Interviewer: The target is translation initiation factor IF-3 from Mycoplasmatota, or possibly one domain of it.

Its sequence is: MKRRLINDEINDEEMLVIDETGQKLGVLSKSDAIEKAYDKELDLVLIVPSQNNNPAICKIADYGKMLYEGKSRERESHKKQNVIKVKEIKVRPQVGENDLKWMAKNAITWLENNNQVKFKIKAFGRIGFKPEIINETYNKFLGLIGDIGKVQTPLKKITPVLYEATIVKNK

The starting minibinder, 71 residues long, is: SDDDIKKALDSLKERLEIYVQQGDDKKIYEAIVSFVAEFDTDDDEFWDEFAELVKYFMELLKKKKKKKKKR

Predicted starting complex, target first:
Amino acid sequence: MKRRLINDEINDEEMLVIDETGQKLGVLSKSDAIEKAYDKELDLVLIVPSQNNNPAICKIADYGKMLYEGKSRERESHKKQNVIKVKEIKVRPQVGENDLKWMAKNAITWLENNNQVKFKIKAFGRIGFKPEIINETYNKFLGLIGDIGKVQTPLKKITPVLYEATIVKNK
Amino acid sequence: SDDDIKKALDSLKERLEIYVQQGDDKKIYEAIVSFVAEFDTDDDEFWDEFAELVKYFMELLKKKKKKKKKR
Repeated sequence: MKRRLINDEINDEEMLVIDETGQKLGVLSKSDAIEKAYDKELDLVLIVPSQNNNPAICKIADYGKMLYEGKSRERESHKKQNVIKVKEIKVRPQVGENDLKWMAKNAITWLENNNQVKFKIKAFGRIGFKPEIINETYNKFLGLIGDIGKVQTPLKKITPVLYEATIVKNK
Repeated sequence: SDDDIKKALDSLKERLEIYVQQGDDKKIYEAIVSFVAEFDTDDDEFWDEFAELVKYFMELLKKKKKKKKKR
């Protein structure tokens, strides 16, 4: 509630106050309303400003908690407010085609839900020095994902034995 | 939870439409206050949306009262 007025920021000089338990305290002066919130170590929060000669409506609540809960609900909002999670797929270069197919199917589901996919190849020993095998597995995975995903970060050697690419939903 | 609040909000909208037709701003105000008291949610974005809804109905009421005051 970054735009919401609290405490002394409230311009109305009287308001109907609802306390932290949902009980109506009646119409109070701003100073009395602030005092009641202060006694409970809470804030006086403006919900509806005064309109048409009706008093403003305020709640006694923890303003920080209200901001936190708002962010949580925004995270759970359906369309444009989805939380982006990072999903990992770890394979060896010699991964079976059926296993890679199932992993790609999971990745497609994750990408459709606006998650990022980190595709990691662990290449121990001599295979770590054969980029054609590493790239073959990577390209096979990309082919299985198809147009659903696009590469945000191309496959790169992160450690002597680890390669990583980041794939996001294709717009 | 979210479904219960949405049902209650829809019910409130229906009542407010009736009260606006009647020009009864006290019933509108009382219904709004009761809703805020009954639904103890800390969801800041819900309350922002609620405030816009209240503003909408208060503007409708204001327009209806202006028509009655014209001479």

What is the site like?

Designer: It spans nonpolar strand residues, neighboring loops and a helical stretch rich in charge. Every structure and binding effect here comes from computation rather than measurement.

Interviewer: Could alanine in place of the binder's Ile32 cost it some grip?

Designer: No, the predicted grip tightens, and this becomes the working design. Ile32, in helix 2, rests against the target's Ile57, which alanine only grazes. Meanwhile the binder's Phe50 reaches the target's Ile47, and its Lys55 gains a backbone hydrogen bond to the target's Gln51. Less bulk may let helix 3 settle closer.

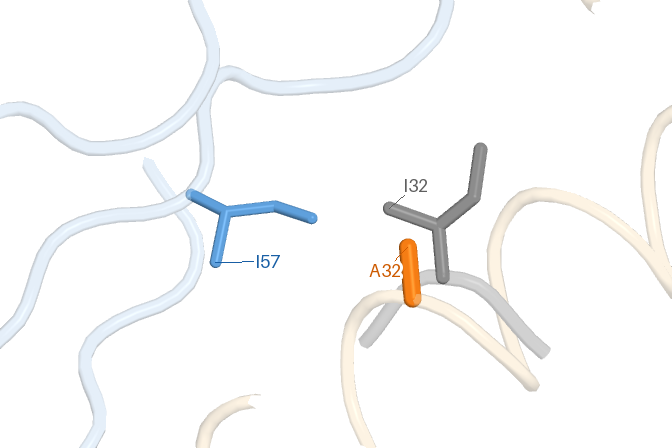
Alanine in place of Ile32 beside the target's Ile57, with the old side chain gray, the new one orange and target residues blue. The close-ups each come from a single predicted structure, whose polar contacts are dashed; only those that persist from model to model count as bonds in the text.

Interviewer: Would valine in place of Asp42, with tyrosine in place of Met58, bind better or worse?

Designer: Worse than the working design, by prediction. Valine, in the loop before helix 3, loses the salt bridge to the target's Lys65. Tyrosine trades a backbone hydrogen bond to the target's Asn52 for a bond to Asn54, and the binder's Lys55 loses its backbone bond. New backbone bonds to the target's Lys59 apparently don't compensate. Either mutation could be responsible.

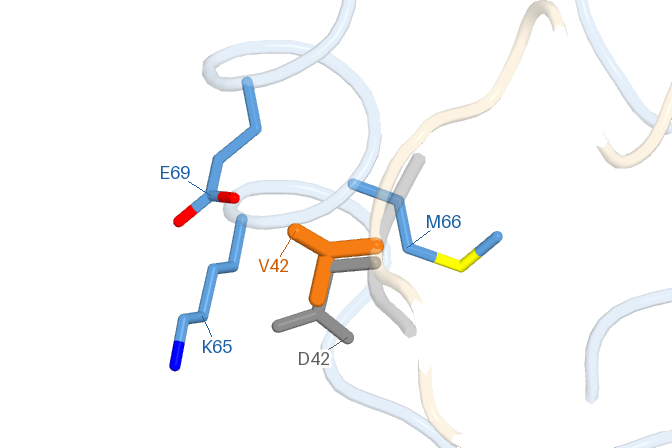
Valine in place of Asp42, with the target's Lys65, Met66 and Glu69.

Interviewer: Is tyrosine in place of Asp2 an improvement?

Designer: No, it's predicted to be on par. This helix 1 residue gives up a salt bridge to the target's Arg73 for a glancing contact, so that bridge seems dispensable.

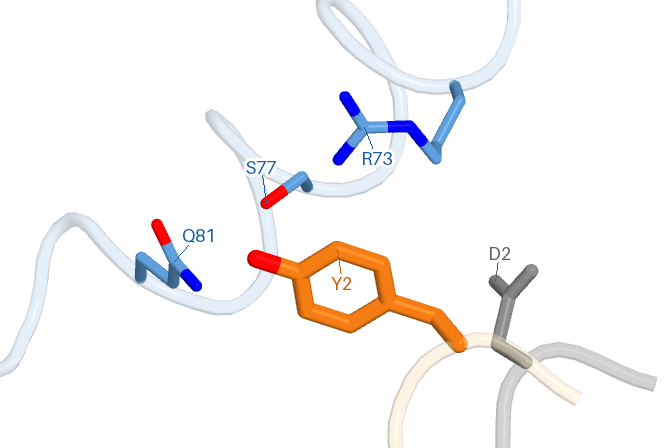
Tyrosine in place of Asp2, with the target's Arg73, Ser77 and Gln81.

Interviewer: Could tryptophan in place of Phe50, with aspartate in place of Glu59, weaken the hold?

Designer: Yes, the predicted hold is far weaker, and no reliable binding arrangement emerges. Both sit in helix 3, where Phe50 lies against the target's Ile47 and Val48, while Glu59 only skims its Gln51. The larger ring may not fit, though there are no trustworthy new contacts to check.

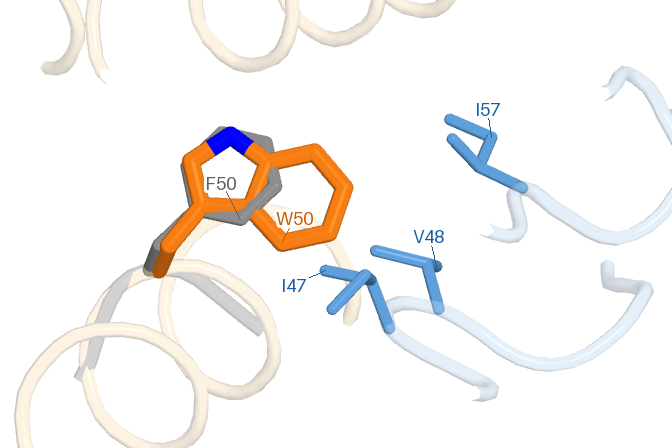
Tryptophan in place of Phe50, overlaid on the earlier pose with the target's Ile47, Val48 and Ile57.

Interviewer: Would valine in place of Asp42 bind better or worse when paired with threonine in place of Lys55?

Designer: Neither; the prediction is about the same. The binder shifts, and valine keeps only the target's Glu69. Threonine leaves the target's Pro49 but hydrogen-bonds to Gln51. Since valine is tolerated here, suspicion for the earlier loss leans toward tyrosine at 58.

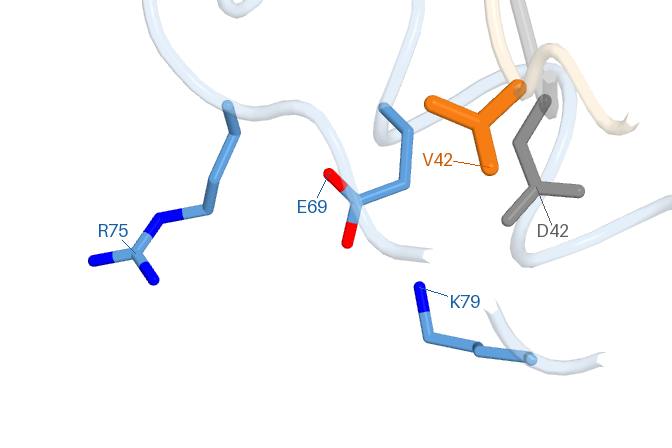
Valine in place of Asp42, with the target's Glu69, Arg75 and Lys79.

Interviewer: Is arginine in place of Asp25, with alanine in place of Val54, a step forward?

Designer: No, it's a predicted step backward. Arginine, in helix 2, gains hydrogen bonds to the target's Asn52 and Asn54. But alanine scarcely reaches the target's Val48, which valine covers, and the binder's Met58 loses hold of Asn52. The lost packing may outweigh the new polar bonds.

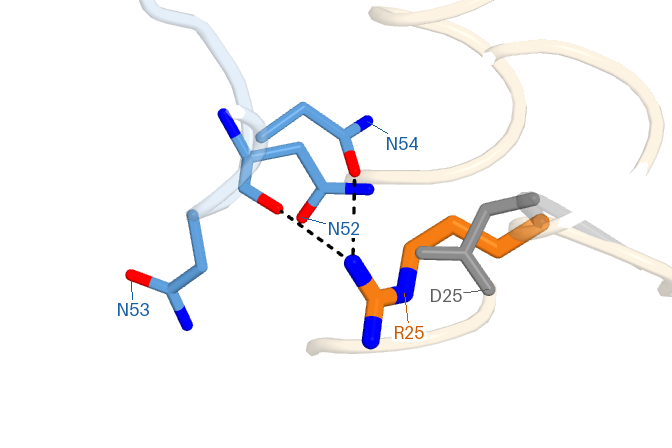
Arginine in place of Asp25, with the target's Asn52, Asn53 and Asn54.

Interviewer: Could asparagine in place of Asp43, with leucine in place of Asp44, loosen the grip?

Designer: No, the computed grip tightens, and both mutations join the working design. Asp44, at the start of helix 3, has a salt bridge and a backbone hydrogen bond with the target's Arg4. Leucine instead nestles among the target's Met1, Arg4, Tyr63, Met66 and Leu67, a largely nonpolar patch. Loop position 43 makes only slight contact either way, so burying leucine is the likelier cause, though it isn't tried alone.

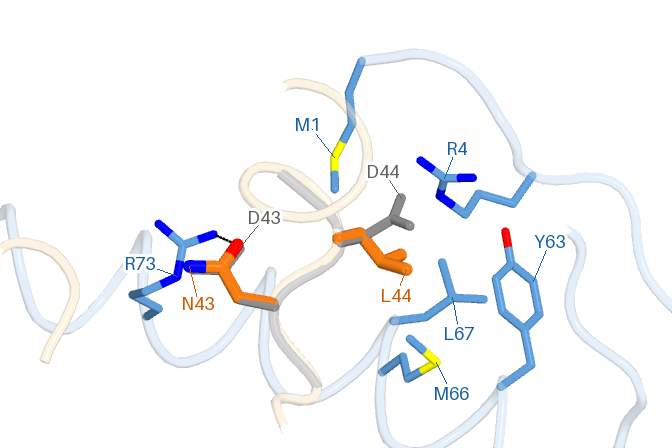
Leucine in place of Asp44 and asparagine in place of Asp43, with the target's Met1, Arg4, Tyr63, Met66, Leu67 and Arg73.

Interviewer: Would glutamate in place of Asp4, with serine in place of Ala51, bind better or worse?

Designer: About the same, as modelled. The binder's position 4 has no lasting contact either way. Serine, in helix 3, adds a hydrogen bond to the backbone of the target's Ile47, which alanine only brushes, but no benefit shows.

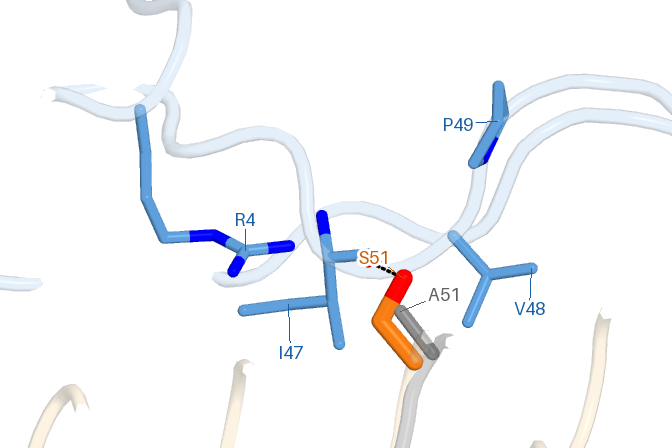
Serine in place of Ala51, with the target's Arg4, Ile47, Val48 and Pro49.

Interviewer: Is it an improvement to put glutamine in place of Phe39, asparagine in place of Asp48 and serine in place of Ala51?

Designer: Yes, a predicted improvement, and the working design keeps all three. Asn48 replaces a salt bridge to the target's Arg4 with hydrogen bonds to Arg4 and the backbone of Lys2; an amide can both donate and accept. Ser51 now bonds to Arg4 as well as Ile47's backbone, and the binder's Trp47 gains the target's Lys59 and Met66. Loop position 39 stays marginal. Serine brings no gain in the previous round, so the combination may be what matters.

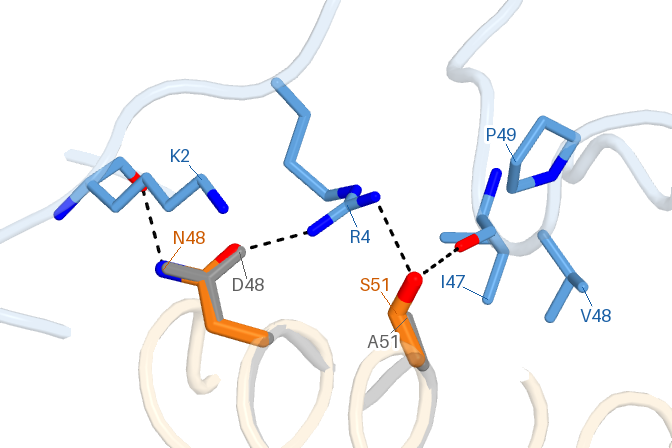
Asparagine in place of Asp48 and serine in place of Ala51, with the target's Lys2, Arg4, Ile47, Val48 and Pro49.

Interviewer: Could tyrosine in place of Glu45, with alanine in place of Glu59, cost some grip?

Designer: No, the predicted grip stays as before. Tyrosine makes less contact with the target's Met1 than glutamate does, and position 59 still just skims the target's Gln51. Both look peripheral.

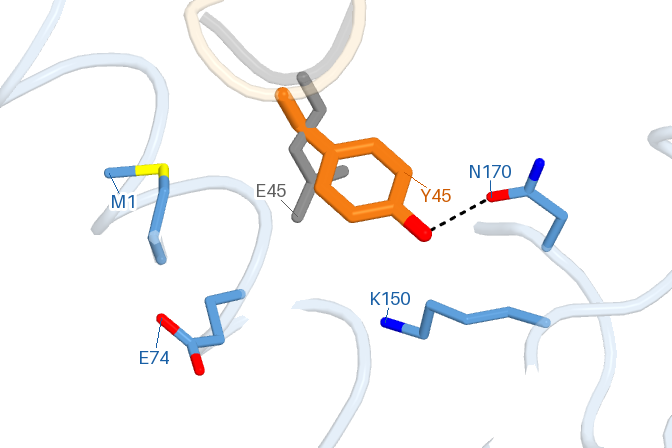
Tyrosine in place of Glu45, with target residues including Met1 and Glu74.

Interviewer: Would tyrosine in place of Asp2, with arginine in place of Lys7, do better or worse?

Designer: Neither, in the prediction. Asp2 by now only grazes the target's Arg73, and tyrosine loses even that. Position 7, also in helix 1, never settles on the target.

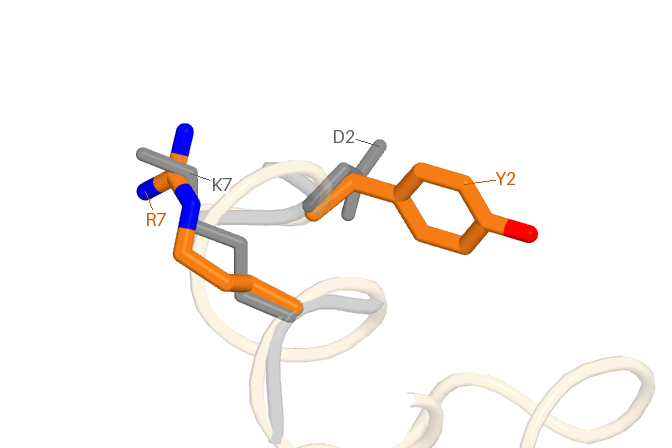
Arginine in place of Lys7 and tyrosine in place of Asp2, with no target residue near enough to draw.

Interviewer: Does asparagine in place of Asp2, with histidine in place of Glu59, improve things?

Designer: No, computed binding is on par, although the binder shifts. Asparagine drops the faint contact with the target's Arg73, and histidine brushes the target's Gln51 as glutamate does, so little is at stake.

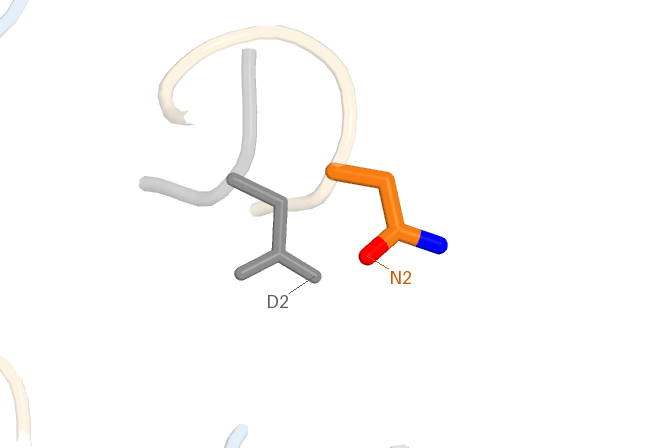
Asparagine in place of Asp2, with no target residue near enough to draw.

Interviewer: Could methionine in place of Phe50, with aspartate in place of Glu59, weaken the hold?

Designer: No, the expected hold is unchanged. Methionine keeps the target's Val48 but loses Ile47. The binder's Trp47 loses the target's Met66, while its Lys55 escapes the like charge of the target's Lys2. Aspartate at 59 is tolerated here, which points to tryptophan's bulk as the earlier trouble.

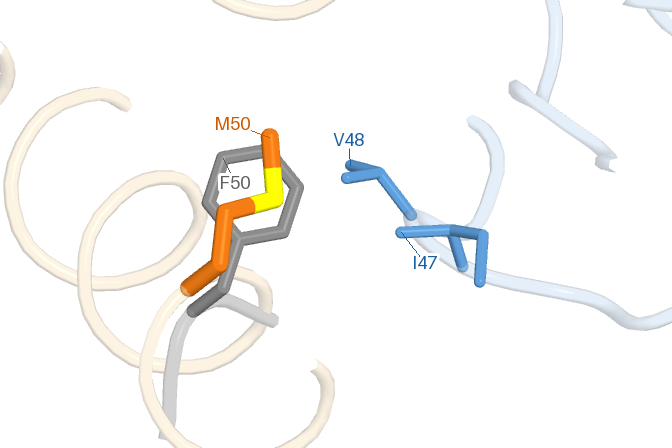
Methionine in place of Phe50, with the target's Ile47 and Val48.

Interviewer: Would tyrosine in place of Asp3, with alanine in place of Asp42, bind better or worse?

Designer: The prediction is about the same. Position 3 has no stable contact either way. Alanine still lies against the target's Lys65, Met66 and Glu69 without the salt bridge, again suggesting that charge is optional at 42.

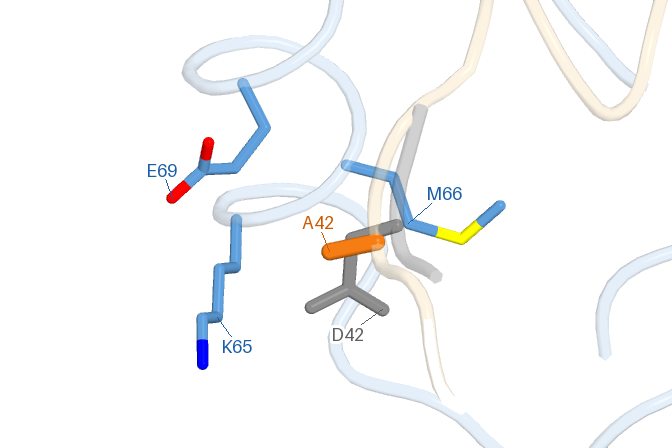
Alanine in place of Asp42, with the target's Lys65, Met66 and Glu69.

Interviewer: Is leucine in place of Phe46, with phenylalanine in place of Leu60, an improvement?

Designer: No, predicted binding is level. Neither helix 3 position engages the target steadily, before or after, and both remain nonpolar.

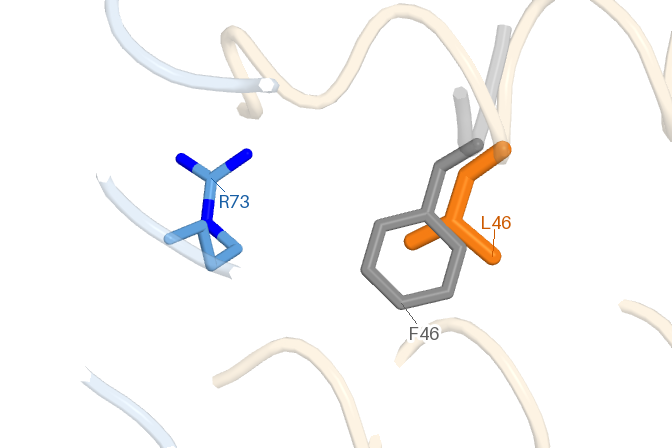
Leucine in place of Phe46, with the target's Arg73.

Interviewer: Could glutamate in place of Ile5, with glutamine in place of Asp40, loosen the grip?

Designer: No, the modelled grip tightens, and both enter the working design. Neither original residue has a lasting contact. Glu5 forms a salt bridge from helix 1 to the target's Arg73, while Gln40, in the loop, brushes the target's Glu20, Thr21 and Gly22. The new bridge may help, as may removing a negative charge near Glu20; this round can't separate them.

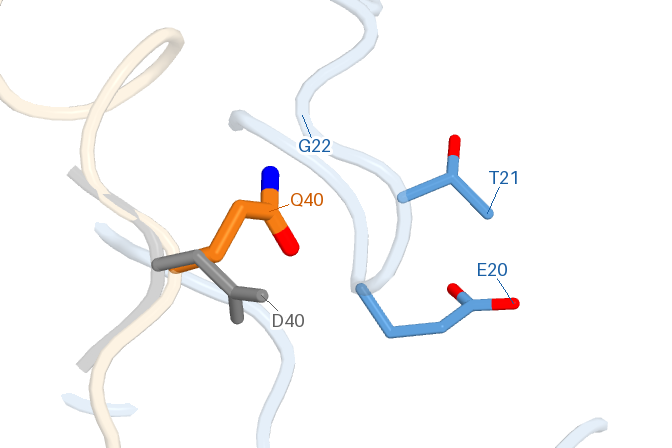
Glutamine in place of Asp40, with the target's Glu20, Thr21 and Gly22.

Interviewer: Would tyrosine in place of Glu45, by itself, bind better or worse?

Designer: Neither; it's predicted to match the working design. It removes a like charge near the target's Glu74 but weakens contact with Met1, and the effects may cancel.

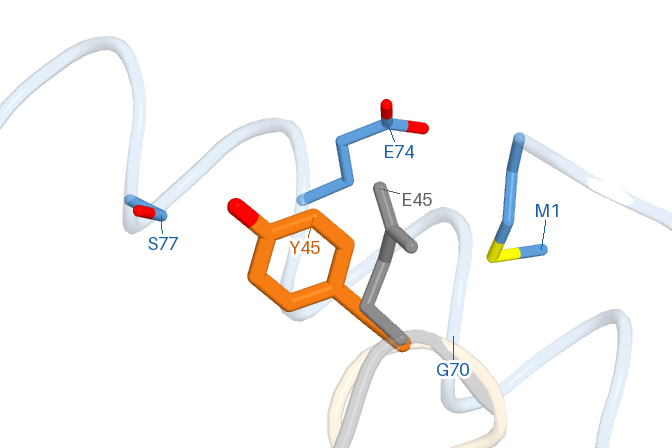
Tyrosine in place of Glu45, with the target's Met1, Gly70, Glu74 and Ser77.

Interviewer: Which design comes out best?

Designer: The one carrying Glu5, Ala32, Gln39, Gln40, Asn43, Leu44, Asn48 and Ser51. It is predicted to bind far better than the start, with a confidently modelled interface.

Its sequence is: SDDDEKKALDSLKERLEIYVQQGDDKKIYEAAVSFVAEQQTDNLEFWNEFSELVKYFMELLKKKKKKKKKR

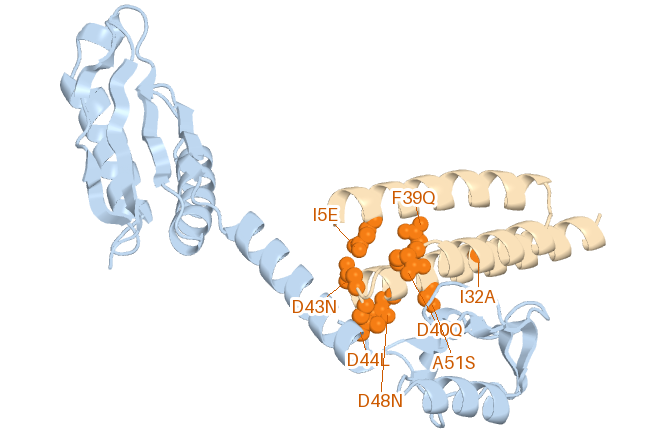
The final complex, with the target pale blue, the binder pale orange and side chains that differ from the start as orange spheres.

Interviewer: What does this target want from a binder?

Designer: The predictions favor well-fitted nonpolar contact. The binder's Tyr29, Val33, Val36 and Ala37 cover the target's Leu16, Ile18 and Ile57, with a small residue preferred at 32. Its Trp47, Phe50 and Val54 cover the target's Ile47 and Val48, leucine at 44 fills the patch around Tyr63, Met66 and Leu67, and Met58 meets Gln51 and Asn52.

Among polar contacts, they favor designs with neutral hydrogen-bonding side chains at 48 and 51, facing the target's Arg4 and backbone, and glutamate at 5, facing Arg73. The binder's salt bridges at 2 and 42 seem expendable, and positions 45 and 59 look permissive. Tryptophan at 50 is the main thing to avoid, followed by tyrosine at 58 and alanine at 54, although each is tried only alongside another mutation.